The target is an ASCH domain-containing protein from Archaea.

Target sequence: MVRATPLFMVKKEVFEWIKTGQKTIELRKGKAKAGDHAVFQCGRSILRGEIISKNEGMLSTLLRNLDFKEVIPSANSIEEAIAYIRKLYGTPDGTFTAYRFSLAR

Starting minibinder: NMDEIQDELNDLLKKQGLTFDEAADMASKELGESELGKQMKKYQEEMASTSDDKKLLDAIAKLLKVIIKFLKANQ

Backbone model:
Amino acid sequence: MVRATPLFMVKKEVFEWIKTGQKTIELRKGKAKAGDHAVFQCGRSILRGEIISKNEGMLSTLLRNLDFKEVIPSANSIEEAIAYIRKLYGTPDGTFTAYRFSLAR
Amino acid sequence: NMDEIQDELNDLLKKQGLTFDEAADMASKELGESELGKQMKKYQEEMASTSDDKKLLDAIAKLLKVIIKFLKANQ
């Protein structure tokens, strides 16, 4: 059995939010990937997280059911958080997965 | 270097309209048991099994290079 560790390539701003503990939820398009650990990577910098939970759903539903600032700390509303995510993925149709994590090491 | 690898990857992803996850999934399925596909699986396993940051970064760089090779052949 191959162990799986999702690789989340993130922008510098997002990496710093993770590093400082402001961001504790990562949203990614698609169904939940296997694995209990995640790697967040920005250039030569990495952070490891233990995945606490995975929740699949439509983007807006997920954001209403969680604290959107844990995903996008700079956002002041769900609408701003969605707008930020749209810049990353374009039109946010389809299923997303919310990965709640805690930093390891 | 990792910055150069990521820049090249991001350009290819943008040009082909793919997210990283989509490209990785396509590469895994289409490369299968080819030599490049075996390398991809090897680096994914190395990434999952190491607690050393330097080894992790090396495995990531190698994985990204495989995906870049796949994307270049795909265009």

Every structure and outcome here is a computer prediction, with nothing measured in a lab.

What does Met2→Ile do in the binder's first helix?

Prediction: Affinity is expected to rise, and this candidate becomes the running best. Both side chains only graze the target's Gln41, Gly43 and Arg44, so the contacts leave the gain unexplained.

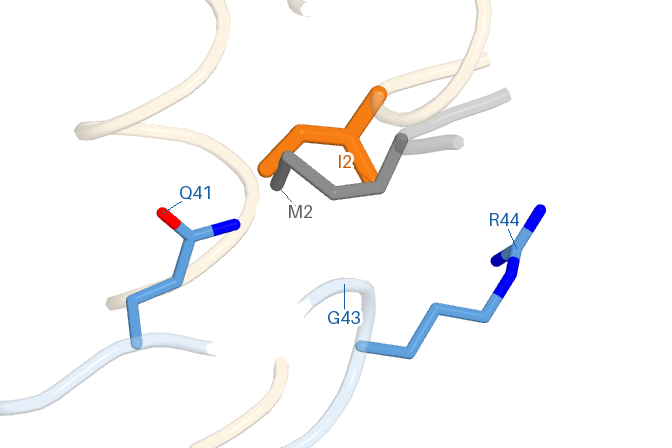
Met2→Ile near target Gln41, Gly43 and Arg44, with the old side chain gray, the new one orange and target residues blue. These views use one predicted model apiece and draw its polar contacts as dashes; some don't hold up in repeat predictions, and the text doesn't count them.

How does Ala24→Gln fare in the second helix?

Prediction: Predicted affinity is about the same, so Ala24 stays. Alanine has no steady partner, and the longer glutamine just reaches target Lys33, which loses its salt bridge to binder Asp21.

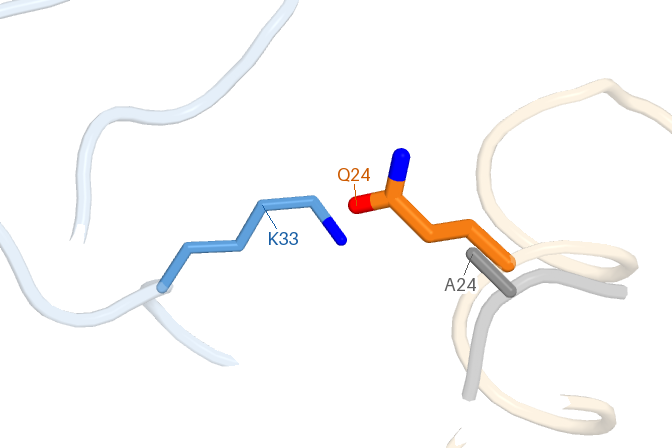
Ala24→Gln beside target Lys33.

What happens with Gln6→Ala + Phe20→Leu + Glu45→Met?

Prediction: The trio is predicted to diminish binding and is dropped. Ala6 gives up a hydrogen bond to target Gln41 and most contact with target Met9. Leu20 keeps only Met9 of the target's Leu7 and Met9 pair, while Met45 picks up target Val2. The smaller side chains at 6 and 20 may cost more than that adds, though no change is isolated.

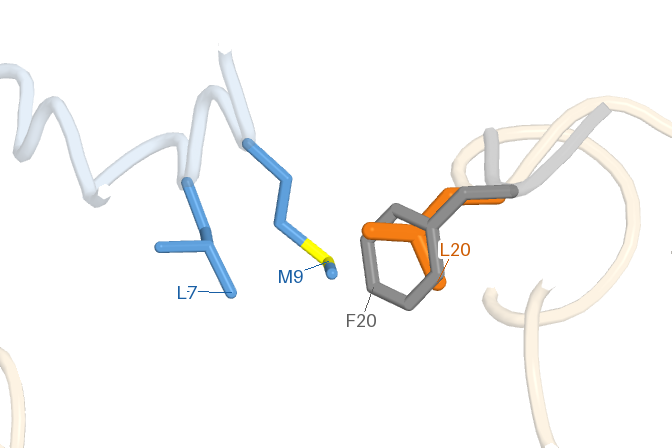
Phe20→Leu with target Leu7 and Met9.

What about Ser51→Glu, in the loop before the binder's fourth helix?

Prediction: Expected affinity hardly moves, and Ser51 remains. Serine makes a backbone hydrogen bond to target Arg48, whereas glutamate merely brushes that residue despite their opposite charges.

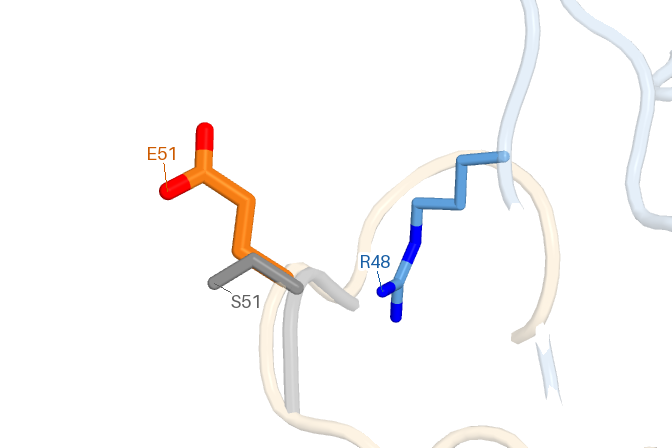
Ser51→Glu near target Arg48.

How does the first helix take Ile2→Thr?

Prediction: Predicted affinity is lower, so Ile2 is retained. Threonine, similarly branched but polar, makes the same faint contacts with target Gln41, Gly43 and Arg44. The cost may be indirect: binder Gln6 switches its hydrogen bond from target Gln41 to the Gly43 backbone, and binder Asp21 and Ser51 lose their links to target Lys33 and Arg48.

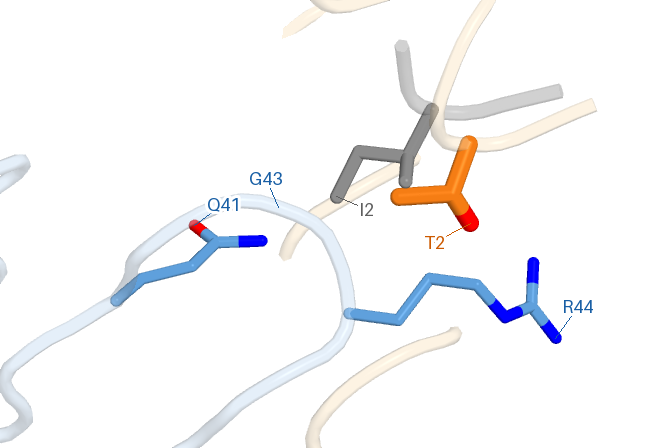
Ile2→Thr with target Gln41, Gly43 and Arg44.

What comes of Leu64→Met in the fourth helix?

Prediction: This change is predicted to boost binding and joins the running best. Both residues rest against target Met9, where flexible methionine may fit more easily in this design. Elsewhere, binder Met47 gains contact with target Thr5, while binder Gln6 loses its packing against Met9.

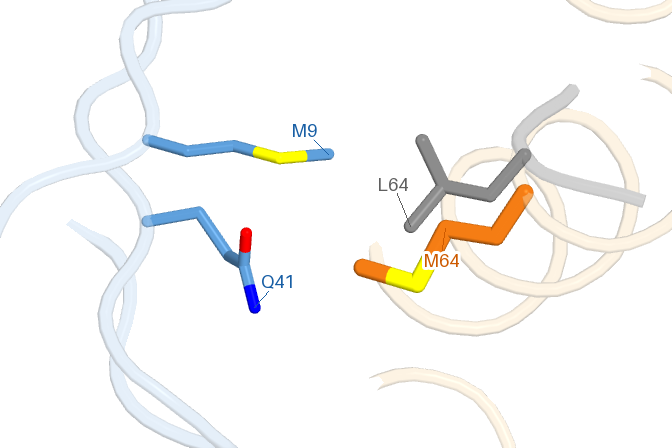
Leu64→Met beside target Met9 and Gln41.

What is the effect of Thr50→Val in the binder's loop?

Prediction: Modelled binding is essentially unchanged, and the running best stands. These similarly sized side chains both skim target Arg48, suggesting that threonine's hydroxyl contributes little.

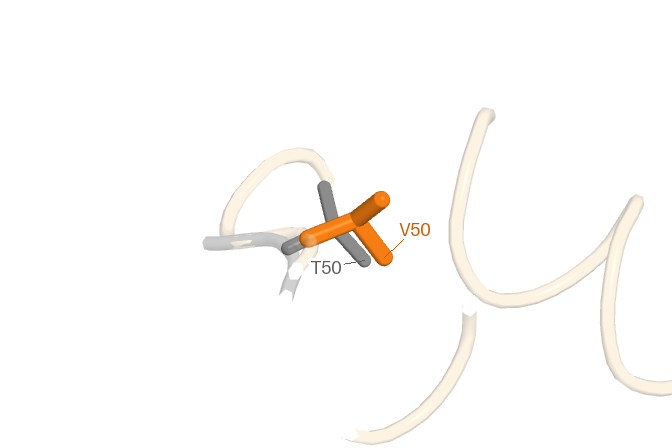
Thr50→Val, with no target residue close enough to draw.

How does Gln6→Met play out in the first helix?

Prediction: It is expected to reduce affinity sharply, so Gln6 stays. Glutamine's amide hydrogen-bonds to target Gln41, while methionine lies against target Gly43 instead. Binder Met47 also loses contact with target Thr5. Both losses may matter in this version of the interface.

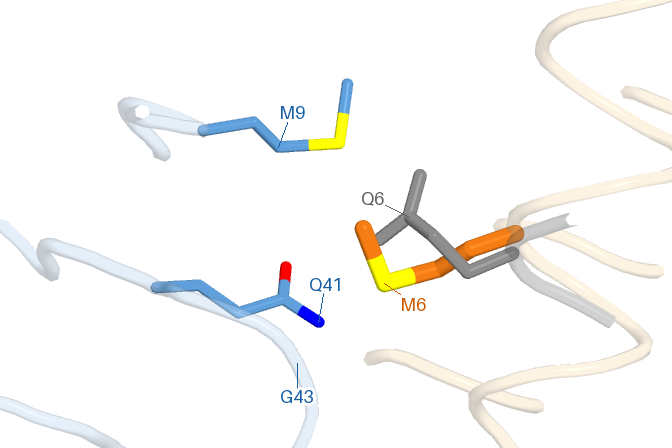
Gln6→Met among target Met9, Gln41 and Gly43.

What follows from Ala48→Gln + Leu56→Val + Ile60→Thr?

Prediction: Predicted affinity is far lower, and the candidate is discarded. Beforehand, binder Ala48 meets target Arg3, Leu56 meets target Val39 and Ile46, and Ile60 meets target Leu7 and Gln41. Afterward, the binder cannot be placed reliably. Less hydrophobic bulk on the fourth helix is a plausible cause, but there are no dependable new contacts to check.

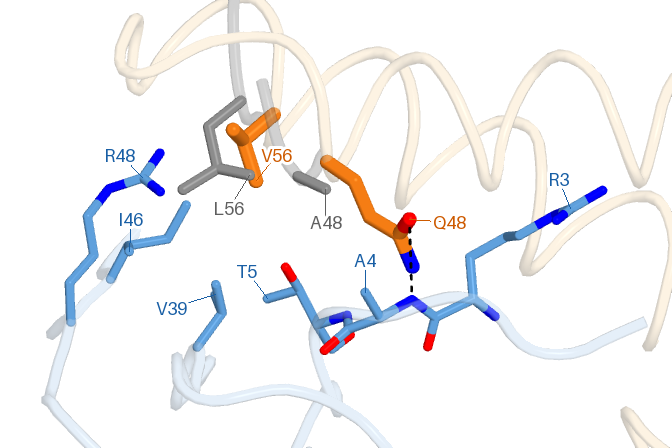
Ala48→Gln + Leu56→Val with target residues including Arg3, Val39 and Ile46.

Where does Ala24→Gln + Ile60→Val + Met64→Leu lead?

Prediction: The combination is expected to enhance affinity greatly and becomes the running best. Gln24 now lies against target Leu7 and hydrogen-bonds to its backbone, where alanine had no stable contact. Val60 keeps target Leu7 and trades target Gln41 for Ile46, while the restored Leu64 touches Leu7 as well as Met9. Salt bridges shift too, with binder Asp25 replacing Asp21 at target Lys33.

A closer fit around Leu7 may explain the gain. Since Ala24→Gln alone was neutral and Met64 was previously favored, the changes seem to depend on their surroundings, and none earns sole credit.

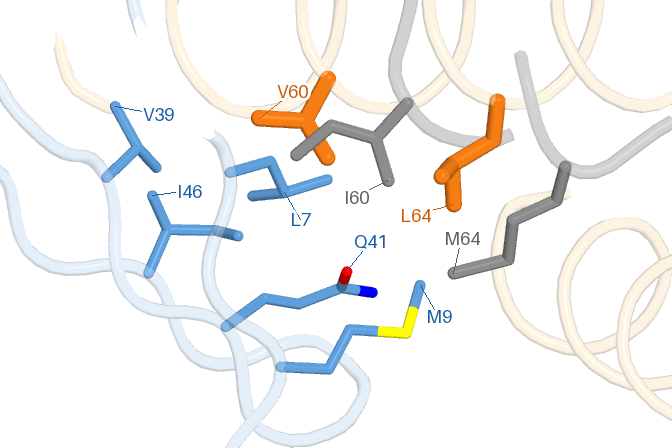
Ile60→Val + Met64→Leu with target Leu7, Met9, Val39, Gln41 and Ile46.

What does an aromatic ring do, in Gln24→Tyr?

Prediction: A steep fall in affinity is predicted, so Gln24 is kept. Tyrosine loses both the packing and the backbone hydrogen bond at target Leu7, and only grazes target Thr5. A slim amide probably reaches that strand in a way the bulky ring cannot.

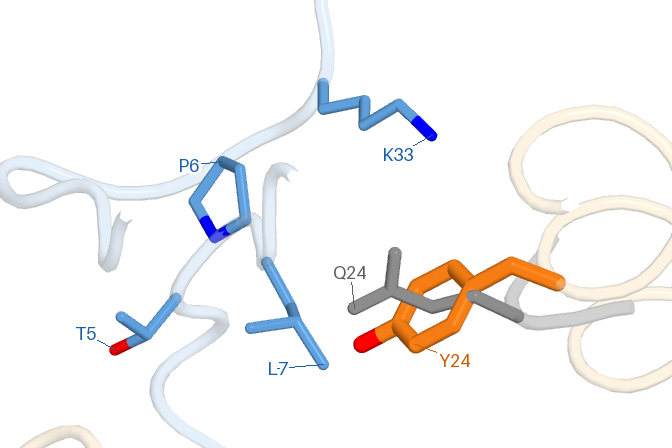
Gln24→Tyr near target Thr5, Pro6, Leu7 and Lys33.

How does Thr50→Val behave in the current running best?

Prediction: Again, predicted affinity holds level, and Thr50 stays. Either residue makes a backbone hydrogen bond to target Arg48, an interaction that needs no side-chain hydroxyl.

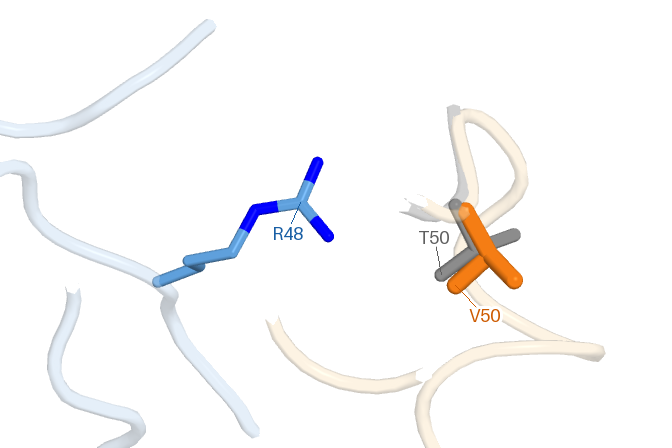
Thr50→Val beside target Arg48.

What if Gln6→Met + Thr50→Val + Ser51→Glu come together?

Prediction: Binding is expected to stay much the same, and the set is not adopted. Val50 preserves the backbone bond to target Arg48, and position 51 has no steady partner either way. Met6 loses the hydrogen bond to target Gln41 but this time sits against target Met9. Given the earlier large penalty for Gln6→Met, that bond's importance seems to vary with the rest of the design.

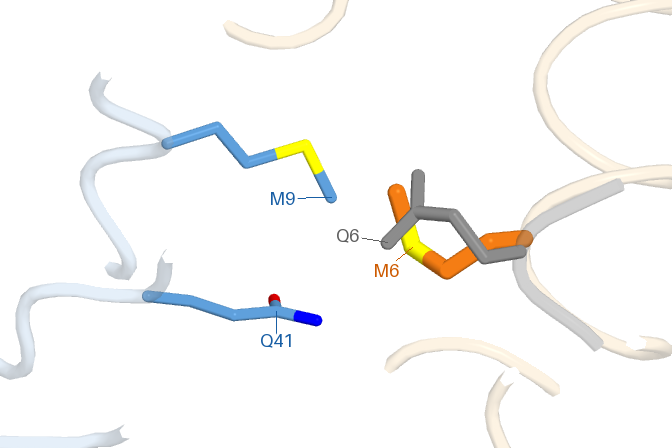
Gln6→Met with target Met9 and Gln41.

How does the second helix respond to Asp21→Ile?

Prediction: This change is predicted to diminish binding severely and is rejected. Isoleucine still touches target Arg28 but cannot form aspartate's salt bridge with it, suggesting that charge matters here. Binder Gln44 also loses its backbone hydrogen bond to target Thr5.

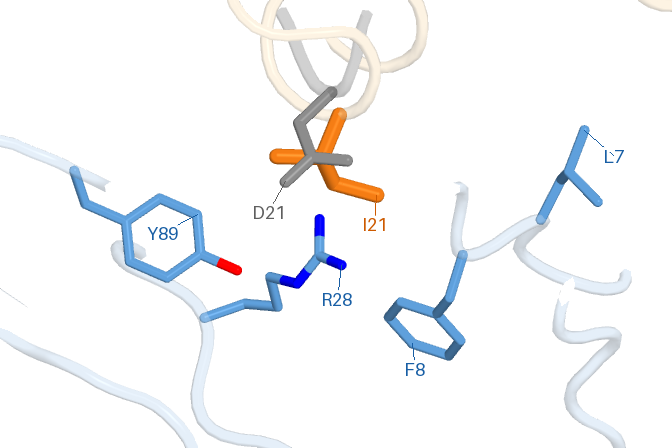
Asp21→Ile among target Leu7, Phe8, Arg28 and Tyr89.

What results from Ile2→Met + Leu9→Asn + Asp21→Ser?

Prediction: Computed affinity is much lower, leaving the running best in place. Position 2 still meets target Arg44, and position 9 still brushes target Met9. Ser21 exchanges the salt bridge to target Arg28 for hydrogen bonds to target Lys33, while binder Gln24 and Leu64 lose packing against target Leu7 and Met9, respectively. This fits a need for negative charge at 21, although the other changes may contribute.

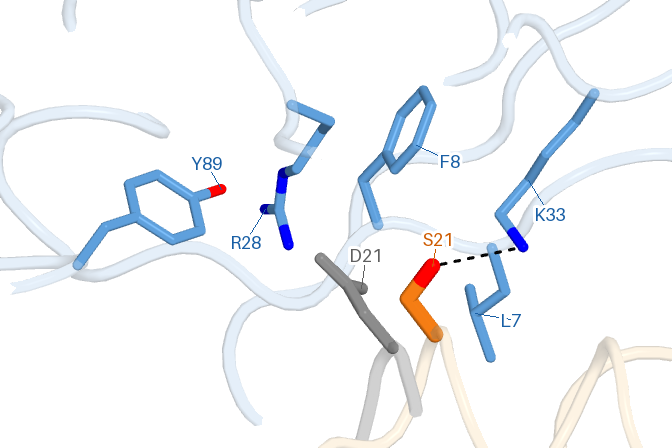
Asp21→Ser with target residues including Arg28 and Lys33.

What does Ser28→Glu do farther along the second helix?

Prediction: Little difference in affinity is expected, so Ser28 remains. Serine has no lasting contact and glutamate scarcely reaches target Ala4, consistent with a position at the interface's edge.

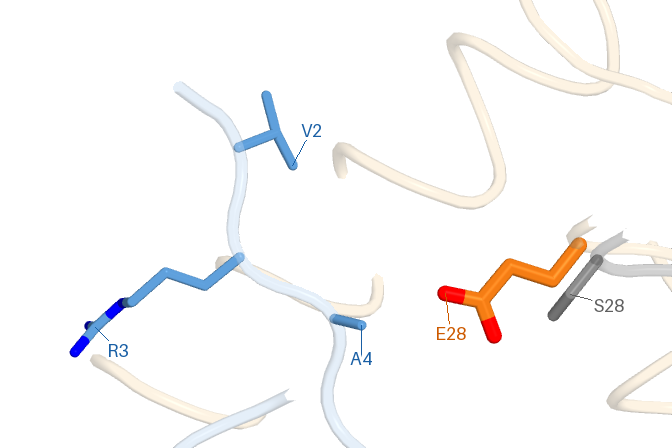
Ser28→Glu near target Val2, Arg3 and Ala4.

How does Phe20→Val + Lys41→Glu + Ala48→Asp turn out?

Prediction: Together they are expected to reduce affinity substantially, and none is kept. Val20 holds target Met9 but loses Leu7. Position 41 shifts a glancing contact from target Arg3 to Met1, and Asp48 leaves target His37 to hydrogen-bond with Thr5. Binder Gln24 also loses both links to Leu7, so disruption there is a likely factor, though no single change can be blamed.

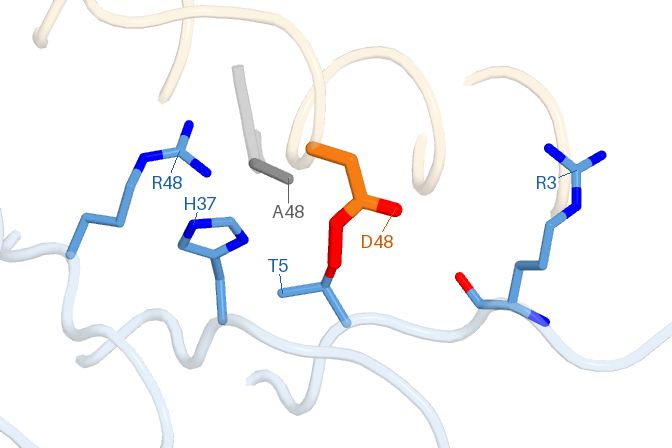
Ala48→Asp among target Arg3, Thr5, His37 and Arg48.

The best design overall carries Met2→Ile + Ala24→Gln + Ile60→Val, with position 64 back at its original leucine. Its interface is modelled with confidence, and its predicted affinity is far higher than the starting design's.

Final sequence: NIDEIQDELNDLLKKQGLTFDEAQDMASKELGESELGKQMKKYQEEMASTSDDKKLLDAVAKLLKVIIKFLKANQ

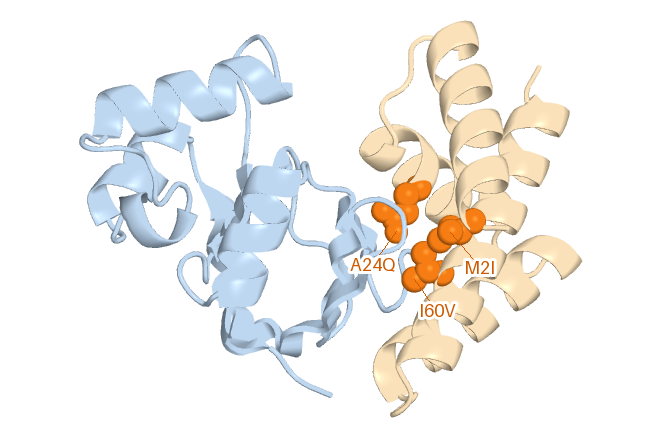
The final complex, with the target pale blue, the binder pale orange and side chains that differ from the start as orange spheres.

For this target, the predictions favor hydrophobic cover over the strand residues Leu7, Met9 and Ile46. The binder supplies it with aromatic Phe20 and aliphatic Leu56, Leu57, Val60, Leu63 and Leu64. Around that patch, they favor a glutamine at binder position 24 to bond with the target's Leu7 backbone, an aspartate at 21 to pair with target Arg28, and isoleucine at 2 beside target Arg44. Glutamine is the safer choice at 6, facing target Gln41, although one combination tolerates methionine.

The predictions argue against tyrosine at binder position 24, threonine at 2 and removing the charge at 21. Shrinking Phe20, or shortening Leu56 while making position 60 polar, also looks risky, though that evidence comes only from combined changes. The substitutions tried at binder positions 28, 50 and 51 make little predicted difference.